# Nanobody substitutions at the interface with an MO25-like protein

The target is an MO25-like protein from Mesangiospermae.

Target sequence: MLLDRSNSGVMMRYVSSKDNLRILMNLLRESSKNIQLEAFHVFKLFAANQSKPPEIVSILIANRSKLLRFFADFKTEKEDEQFEADKAQVVKEITVLQQTDRQ

Starting nanobody, numbered sequentially along the chain: EVQLVESGGGVVQPGGSLRLSCAASGFPFDFYPTYWYRQAAGIERELIAAIRPLGTTNYVDSVKGRFTISRDNSENTMYLQMNSLRAEDTGLYYCARSRHFSSARRLTNPRVDSWGQGTLVTVSS

In silico complex, binder last:
Amino acid sequence: MLLDRSNSGVMMRYVSSKDNLRILMNLLRESSKNIQLEAFHVFKLFAANQSKPPEIVSILIANRSKLLRFFADFKTEKEDEQFEADKAQVVKEITVLQQTDRQ
Amino acid sequence: EVQLVESGGGVVQPGGSLRLSCAASGFPFDFYPTYWYRQAAGIERELIAAIRPLGTTNYVDSVKGRFTISRDNSENTMYLQMNSLRAEDTGLYYCARSRHFSSARRLTNPRVDSWGQGTLVTVSS
Repeated sequence: MLLDRSNSGVMMRYVSSKDNLRILMNLLRESSKNIQLEAFHVFKLFAANQSKPPEIVSILIANRSKLLRFFADFKTEKEDEQFEADKAQVVKEITVLQQTDRQ
Repeated sequence: EVQLVESGGGVVQPGGSLRLSCAASGFPFDFYPTYWYRQAAGIERELIAAIRPLGTTNYVDSVKGRFTISRDNSENTMYLQMNSLRAEDTGLYYCARSRHFSSARRLTNPRVDSWGQGTLVTVSS
């Protein structure tokens, strides 16, 4: 019998955890640029999840203005086109979020 | 240290199948998107498939429906199942890692951080 060892299942549970999301948003507020960059690389997975649970959507919407302000000033010391593309995609995902799952 | 080691290449007849493996070590594999590239003689490396940490996959049109990218995070291994092989699929196949996130909706070239050494696939007519 083949058991489901879904790699997307494990990662889907990770990006569905509100506790994990809160930890990452706190790390984004850290003053260390290196910590912010690592937290951003993981945060991208939360933003990219097209099947966000309502509690994740609620947290992101509640913090949308803070996150967008953070990303507006968040840059690398040297020009990095891939970083800017990643950031733009995250900003887009957060900007278009809607809390439509309530009656 | 980051290592990517491809295997599974060989000589196959047109219409045949091969399964390539990319064994990864030295980084938290689960959190990185990974990619297959190929390089035919005399041309640039071509991105052909991507798999993201959340499971989304993308392919170049020339391999859609014939190739399947997959990964097993418990073994730190990415795979490429290649079916219905054609002479034009001949080349060196590389796995690649990038820390930069590409769009989930389409295949775009990332900045590659690490390459494997390549495994040769020859489709003889």

All structures, and all judgments of whether a change strengthens, weakens or preserves binding, are computed rather than measured.

Round 1. The starting nanobody, the first reference, receives Pro53 to Ala in CDR2 and Arg105 to Ala in CDR3. Pro53 rests against target Leu45, while Arg105 has no stable partner. The variant ranks lower. It cannot be placed reliably on the target, possibly because the proline's packing or rigidity is lost.

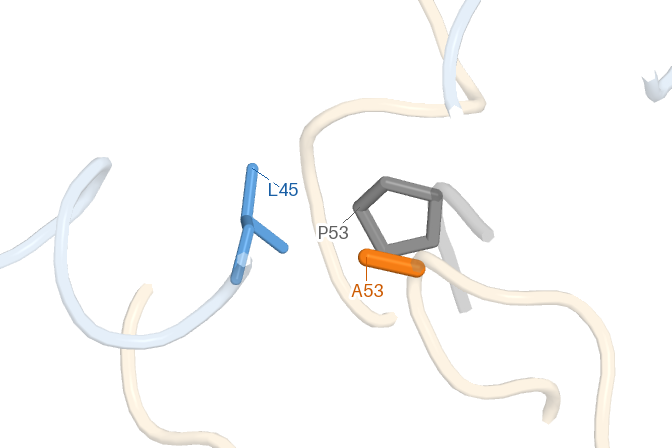
Pro53 to Ala beside target Leu45, with the old side chain gray, the new one orange and the target blue. Only one of the repeated predictions is pictured each time, with dashes for its possible hydrogen bonds; only those that persist from model to model count as bonds in the text.

Round 2. Phe31 to Tyr in CDR1 accompanies Arg99 to Tyr in CDR3. Phe31 touches target Met11 and Tyr14. Arg99 forms a salt bridge with target Glu38, lies against His41 and hydrogen-bonds through its backbone to Lys44. Predicted affinity falls sharply. No dependable binding mode emerges; a hydroxyl at position 31 may suit the nonpolar surroundings poorly, but the two effects are not separated.

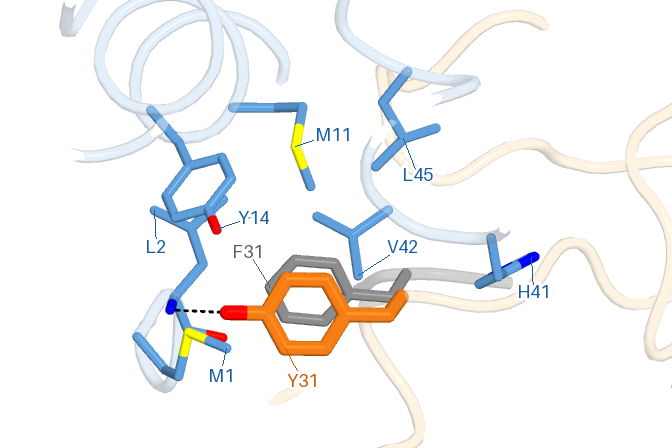
Phe31 to Tyr among target Met11, Tyr14, His41 and Leu45.

Round 3. Pro53 to Ile is paired with Phe101 to Leu in CDR3. Pro53 meets target Leu45, and Phe101 contacts target Lys44, Ala48 and Asp86. The pair is predicted to be severely damaging. The modelled complex is uncertain, and either a changed CDR2 shape or the missing aromatic ring could be responsible.

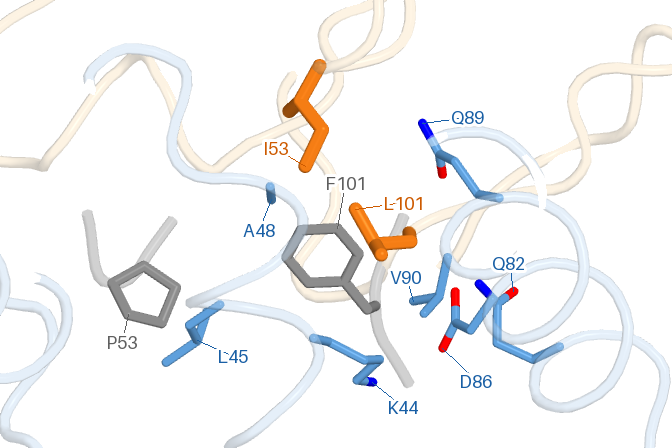
Pro53 to Ile and Phe101 to Leu near target Lys44, Leu45, Ala48 and Asp86.

Round 4. Leu54 to Phe changes a CDR2 residue that touches target Met11, Val15 and Asn49. The variant ranks much higher and becomes the reference. Phe54 keeps target Met11 and Asn49, leaves Val15 and reaches Met12, Leu45 and Ala48, suggesting that the ring better fills this largely hydrophobic patch. The nanobody shifts, so that its Phe101 gains target His41 and Leu45 and its Ser102 backbone bonds to target Asp86, while some packing against target Gln82 and Asp86 is lost.

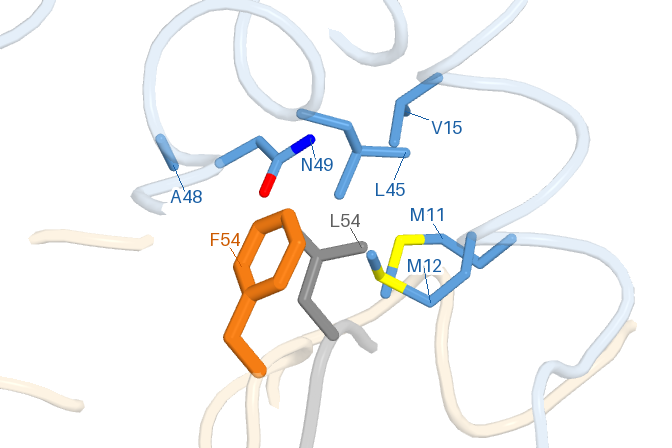
Leu54 to Phe among target Met11, Met12, Val15, Leu45, Ala48 and Asn49.

Round 5. The substitutions are Arg52 to Gly in CDR2 and Ser102 to Thr in CDR3. Arg52 makes no lasting contact, whereas Ser102 hydrogen-bonds to target Asp86 and the backbone of Ala85. Predicted affinity rises, and both are carried forward. Gly52 also lacks a partner, and Thr102 retains the Asp86 bonds and packing against Ala85 but loses the bond to the latter. These contacts do not explain the gain.

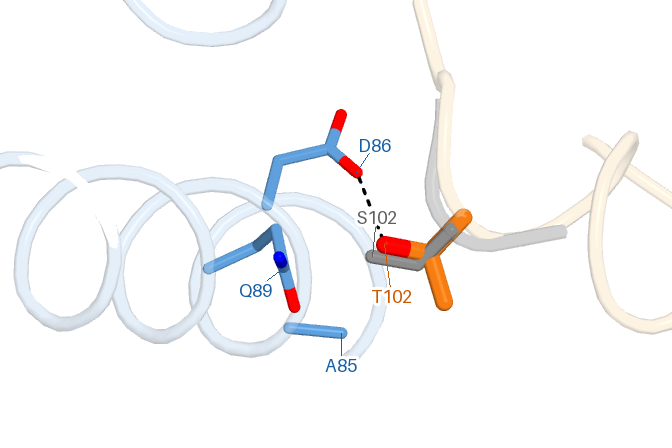
Ser102 to Thr beside target Ala85, Asp86 and Gln89.

Round 6. Arg99 to Lys joins Phe101 to Tyr. Arg99 pairs with target Glu38, and Phe101 sits against target His41, Lys44 and Leu45. The combination is predicted to be very harmful. Lys99 holds no stable contact, while Tyr101 touches target Lys44, Leu45 and Ala48, its backbone bond moving from Asp86 to Lys44. CDR1 also loses contacts. Positive charge alone appears insufficient to hold position 99 in place, though either substitution could drive the decline.

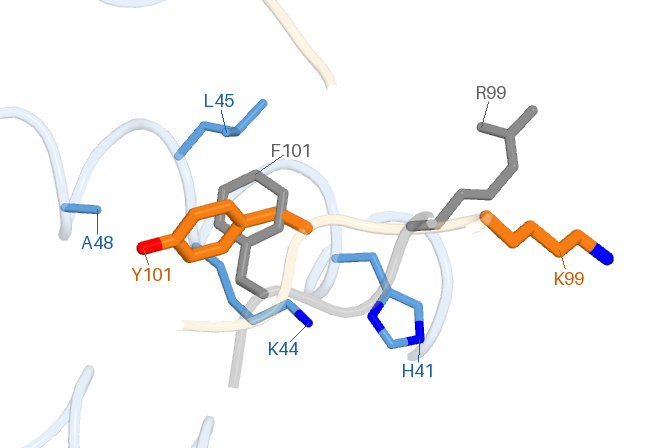
Arg99 to Lys and Phe101 to Tyr near target His41, Lys44 and Leu45, with the old binder laid onto the new pose.

Round 7. Arg99 to His and His100 to Asn alter neighbours whose partners include target Glu38 and Gln82, respectively. This variant ranks far lower than the reference. Its placement is unresolved, perhaps because the shorter side chains anchor CDR3 less well.

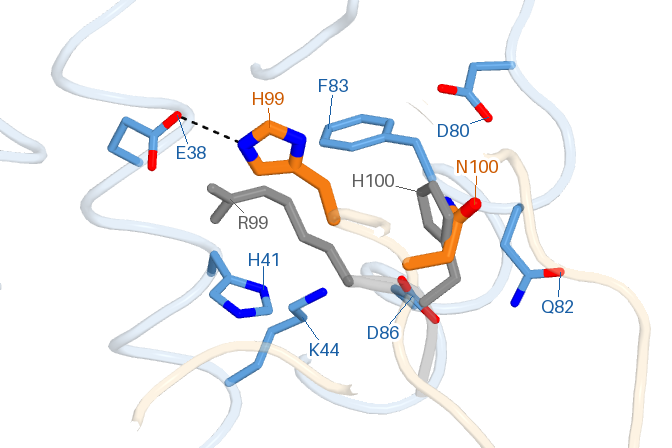
Arg99 to His and His100 to Asn near target Glu38, His41 and Gln82.

Round 8. Phe54 to Leu restores the starting residue in place of a ring touching target Met11, Met12, Leu45, Ala48 and Asn49. Predicted affinity falls. Leu54 picks up target Val15 but misses Leu45 and Ala48, which suggests that reaching from the methionines to these two residues matters.

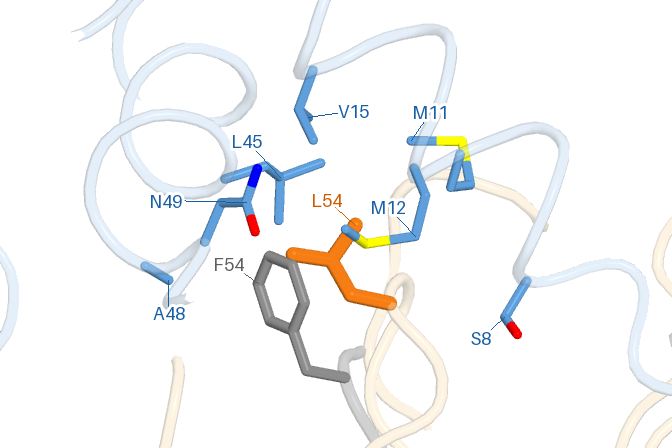
Phe54 to Leu among target Met11, Met12, Val15, Leu45 and Ala48.

Round 9. Thr102 to His comes with Ser103 to Leu. Thr102 engages target Ala85 and Asp86, and Ser103 only grazes target Gln82. Together they are predicted to be highly damaging. His102 keeps a bond to Asp86, and Leu103 settles against target Lys44, Ala48, Asp86 and Gln89. The nanobody moves, however, and the new packing probably fails to offset lost interactions, including those of CDR1 with target His41.

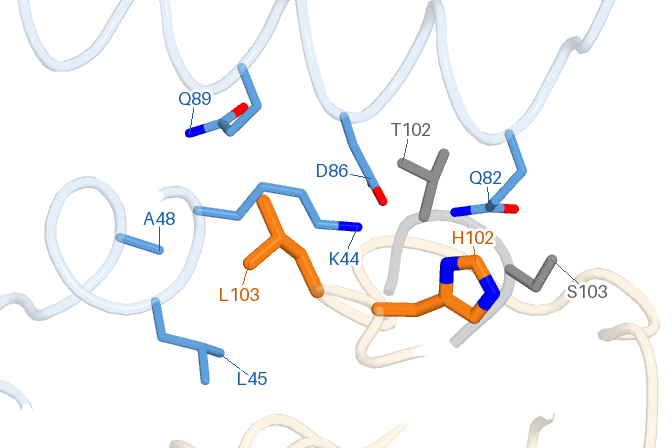
Thr102 to His and Ser103 to Leu near target Lys44, Gln82 and Asp86, with the old binder laid onto the new pose.

Round 10. Tyr32 to Leu in CDR1 and Arg99 to His replace residues that both lean on target His41, with Arg99 also bridging to target Glu38. Predicted affinity falls steeply. No reliable complex results, so weakened packing around His41 is only a possible cause.

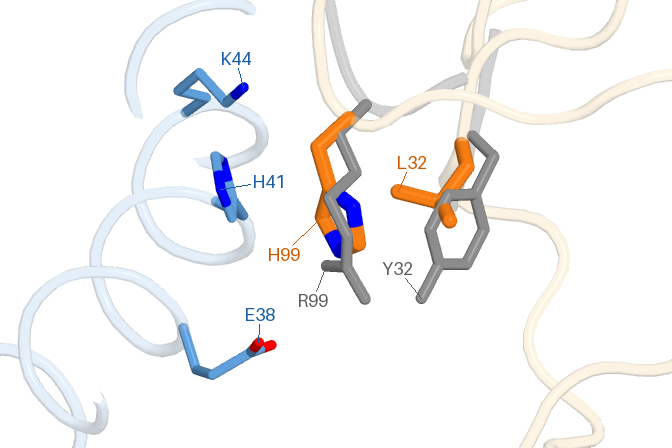
Tyr32 to Leu and Arg99 to His near target Glu38, His41 and Lys44.

Round 11. His100 to Trp enlarges a side chain lying against target Gln82. The variant ranks much lower. Its binding mode is uncertain, and the bulky indole may be hard to accommodate with the loops as they stand.

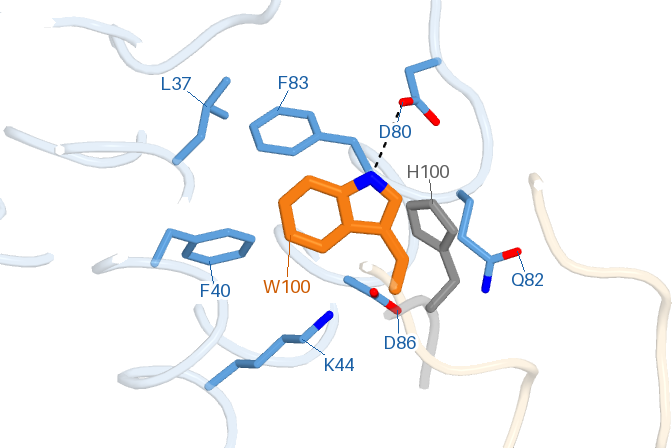
His100 to Trp near target Phe40, Lys44, Gln82 and Phe83.

Round 12. Phe29 to Leu in CDR1 is combined with His100 to Trp. Phe29 has no consistent target partner, and His100 touches target Gln82. The pair is predicted to be strongly advantageous and gives the new reference. Trp100 spreads over target His41, Gln82, Phe83 and Asp86 and hydrogen-bonds to Gln82, while binder Phe31, Tyr32 and Phe101 give up contacts with His41. Leu29 makes no steady contact, yet it is the only difference from round 11. It may act indirectly, letting the loops adjust around the indole.

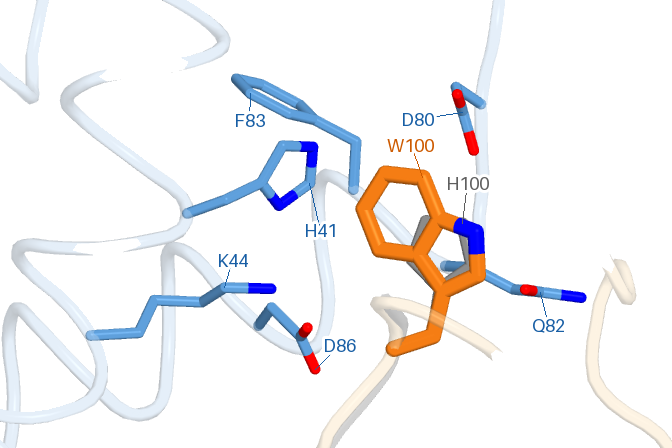
His100 to Trp among target His41, Gln82, Phe83 and Asp86.

Round 13. Phe54 to Tyr and Thr102 to Lys are made together. Phe54 occupies the patch around target Met11 and Leu45, and Thr102 bonds to target Asp86 through both side chain and backbone. The result ranks lower. Tyr54 preserves the packing and adds a bond to the Leu45 backbone, but Lys102 lacks the side-chain bond to Asp86. Hydrogen bonds to target Gln82 and Gln89 also disappear, and these losses may outweigh the gain.

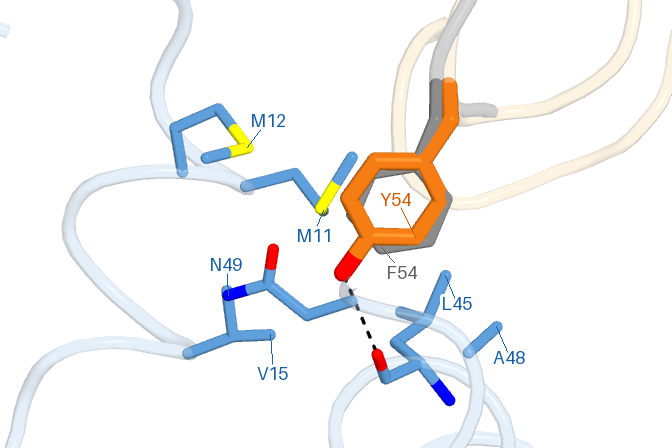
Phe54 to Tyr among target Met11, Met12, Leu45 and Asn49.

Round 14. Asp30 to Gly in CDR1 accompanies Phe101 to Met. Asp30 touches target Met11 and bonds to its backbone, while Phe101 rests on target Lys44 and Leu45. The changes are predicted to be harmful. Gly30 scarcely reaches Met11, whereas Met101 keeps the ring's partners. The lost hold on Met11 is a plausible cause, although methionine may also pack less snugly.

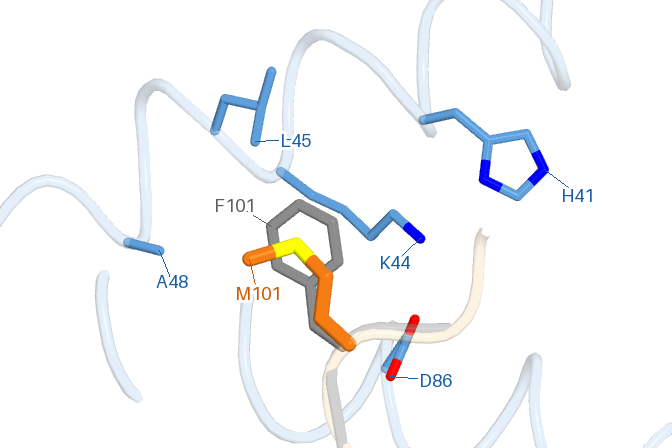
Phe101 to Met beside target Lys44, Leu45 and Asp86.

Round 15. Arg105 to Asn shortens a residue that now touches and hydrogen-bonds to target Gln89. The substitution is predicted to be harmless, with no clear gain, and the reference stays. Asn105 has no persistent contact, implying that this interaction contributes little.

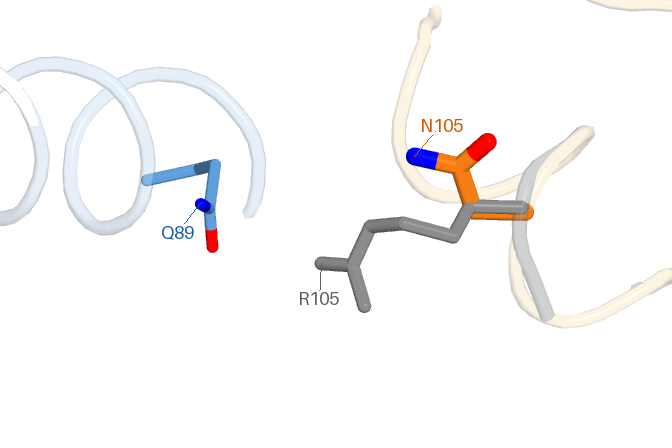
Arg105 to Asn beside target Gln89.

Round 16. Arg99 to Tyr, made alone, replaces the partner of target Glu38, His41 and Lys44. It is predicted to be tolerated, ranking about level, and is not carried forward. Tyr99 loses the salt bridge but keeps the His41 packing and the backbone bond to Lys44. In this background, those contacts seem sufficient without the charge.

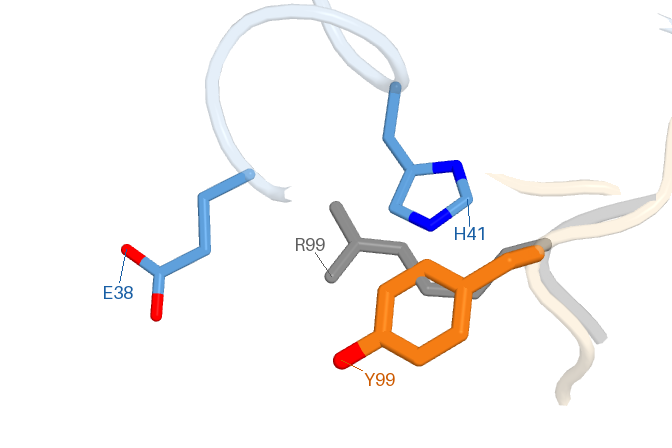
Arg99 to Tyr beside target Glu38 and His41.

Round 17. Phe31 to Leu and Phe54 to Ile exchange rings for aliphatic side chains. Phe31 covers target Val10, Met11, Tyr14 and Leu45, sharing Met11 and Leu45 with Phe54. There is a large fall in predicted affinity. The variant has no trustworthy placement, possibly because smaller side chains leave this hydrophobic surface poorly covered.

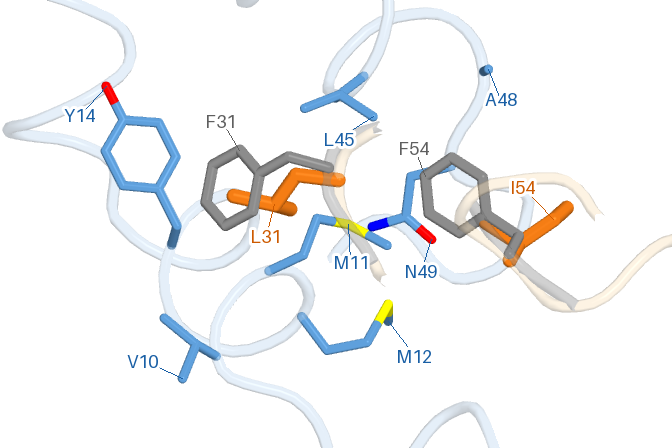
Phe31 to Leu and Phe54 to Ile near target Met11, Tyr14 and Leu45, with the variant laid onto the earlier design's pose.

Round 18. Phe54 to Trp enlarges the ring between target Met11, Met12 and Leu45. The variant ranks lower. Trp54 retains most partners but, like leucine, touches target Val15 instead of Leu45. Shape therefore seems to count for more than hydrophobic bulk.

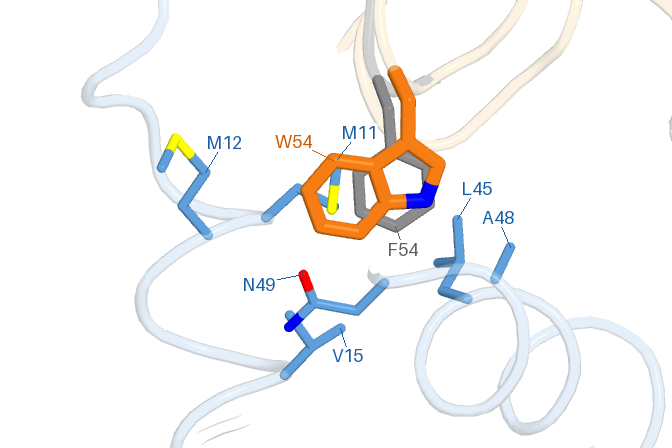
Phe54 to Trp among target Met11, Met12, Val15 and Leu45.

Round 19. Phe54 to Asp is paired with Arg99 to Tyr. Phe54 lies on the patch around target Met11 and Leu45, and Arg99 engages target Glu38, His41 and Lys44. The pair is predicted to be severely damaging. No convincing complex is modelled. Since Tyr99 alone is tolerated in this reference, the likely cause is Asp54, which would bring a charge to a nonpolar surface.

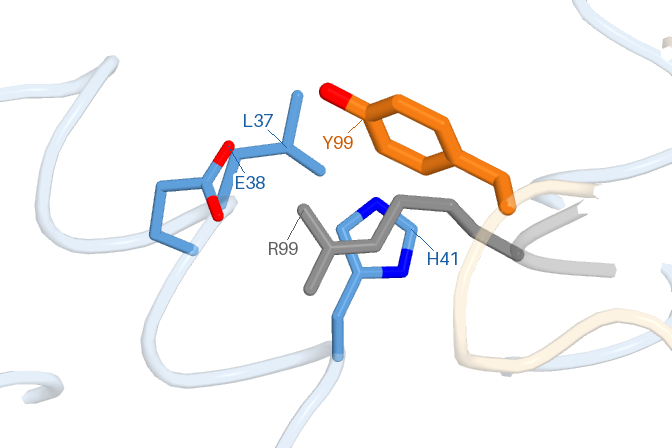
Arg99 to Tyr near target Leu37, Glu38 and His41, with the variant laid onto the earlier design's pose.

The best design overall is the round 12 variant, carrying Phe29 to Leu, Arg52 to Gly, Leu54 to Phe, His100 to Trp and Ser102 to Thr. It ranks far higher than the start, and its interface is predicted with confidence.

Final sequence: EVQLVESGGGVVQPGGSLRLSCAASGFPLDFYPTYWYRQAAGIERELIAAIGPFGTTNYVDSVKGRFTISRDNSENTMYLQMNSLRAEDTGLYYCARSRWFTSARRLTNPRVDSWGQGTLVTVSS

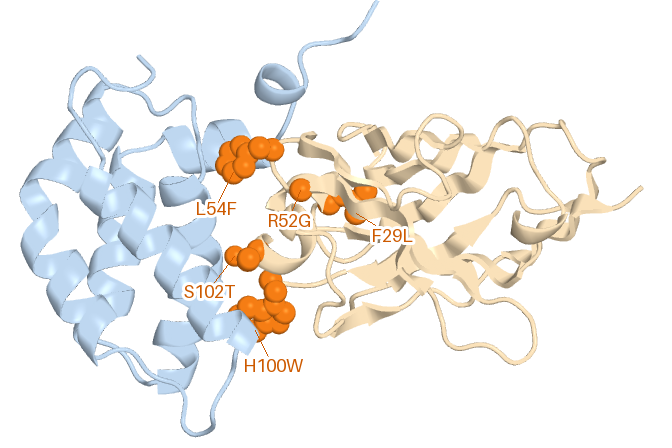
The final complex, with the target pale blue, the binder pale orange and side chains that differ from the start as orange spheres.

Against this target, the predictions favor aromatic cover of the hydrophobic surface around Met11 and Leu45, supplied by binder Phe31 and Phe54 and flanked by Pro53 and Phe101. The evidence is clearest at position 54, where phenylalanine outranks both leucine and tryptophan; the other three are changed only in pairs. Around target His41, Gln82 and Phe83, they favor binder Trp100, provided Leu29 accompanies it.

Small hydrogen-bonding side chains appear to suit binder positions 30 and 102, facing the target's Met11 backbone and Asp86. Binder Arg111 forms a salt bridge with target Asp86, though its value is untested. Position 99 accepts arginine or tyrosine lying against target His41, and the charge at 105 appears dispensable. The predictions argue against a charge at 54 and, less certainly, against removing the rings at 31 and 101 or adding bulk at 102 and 103.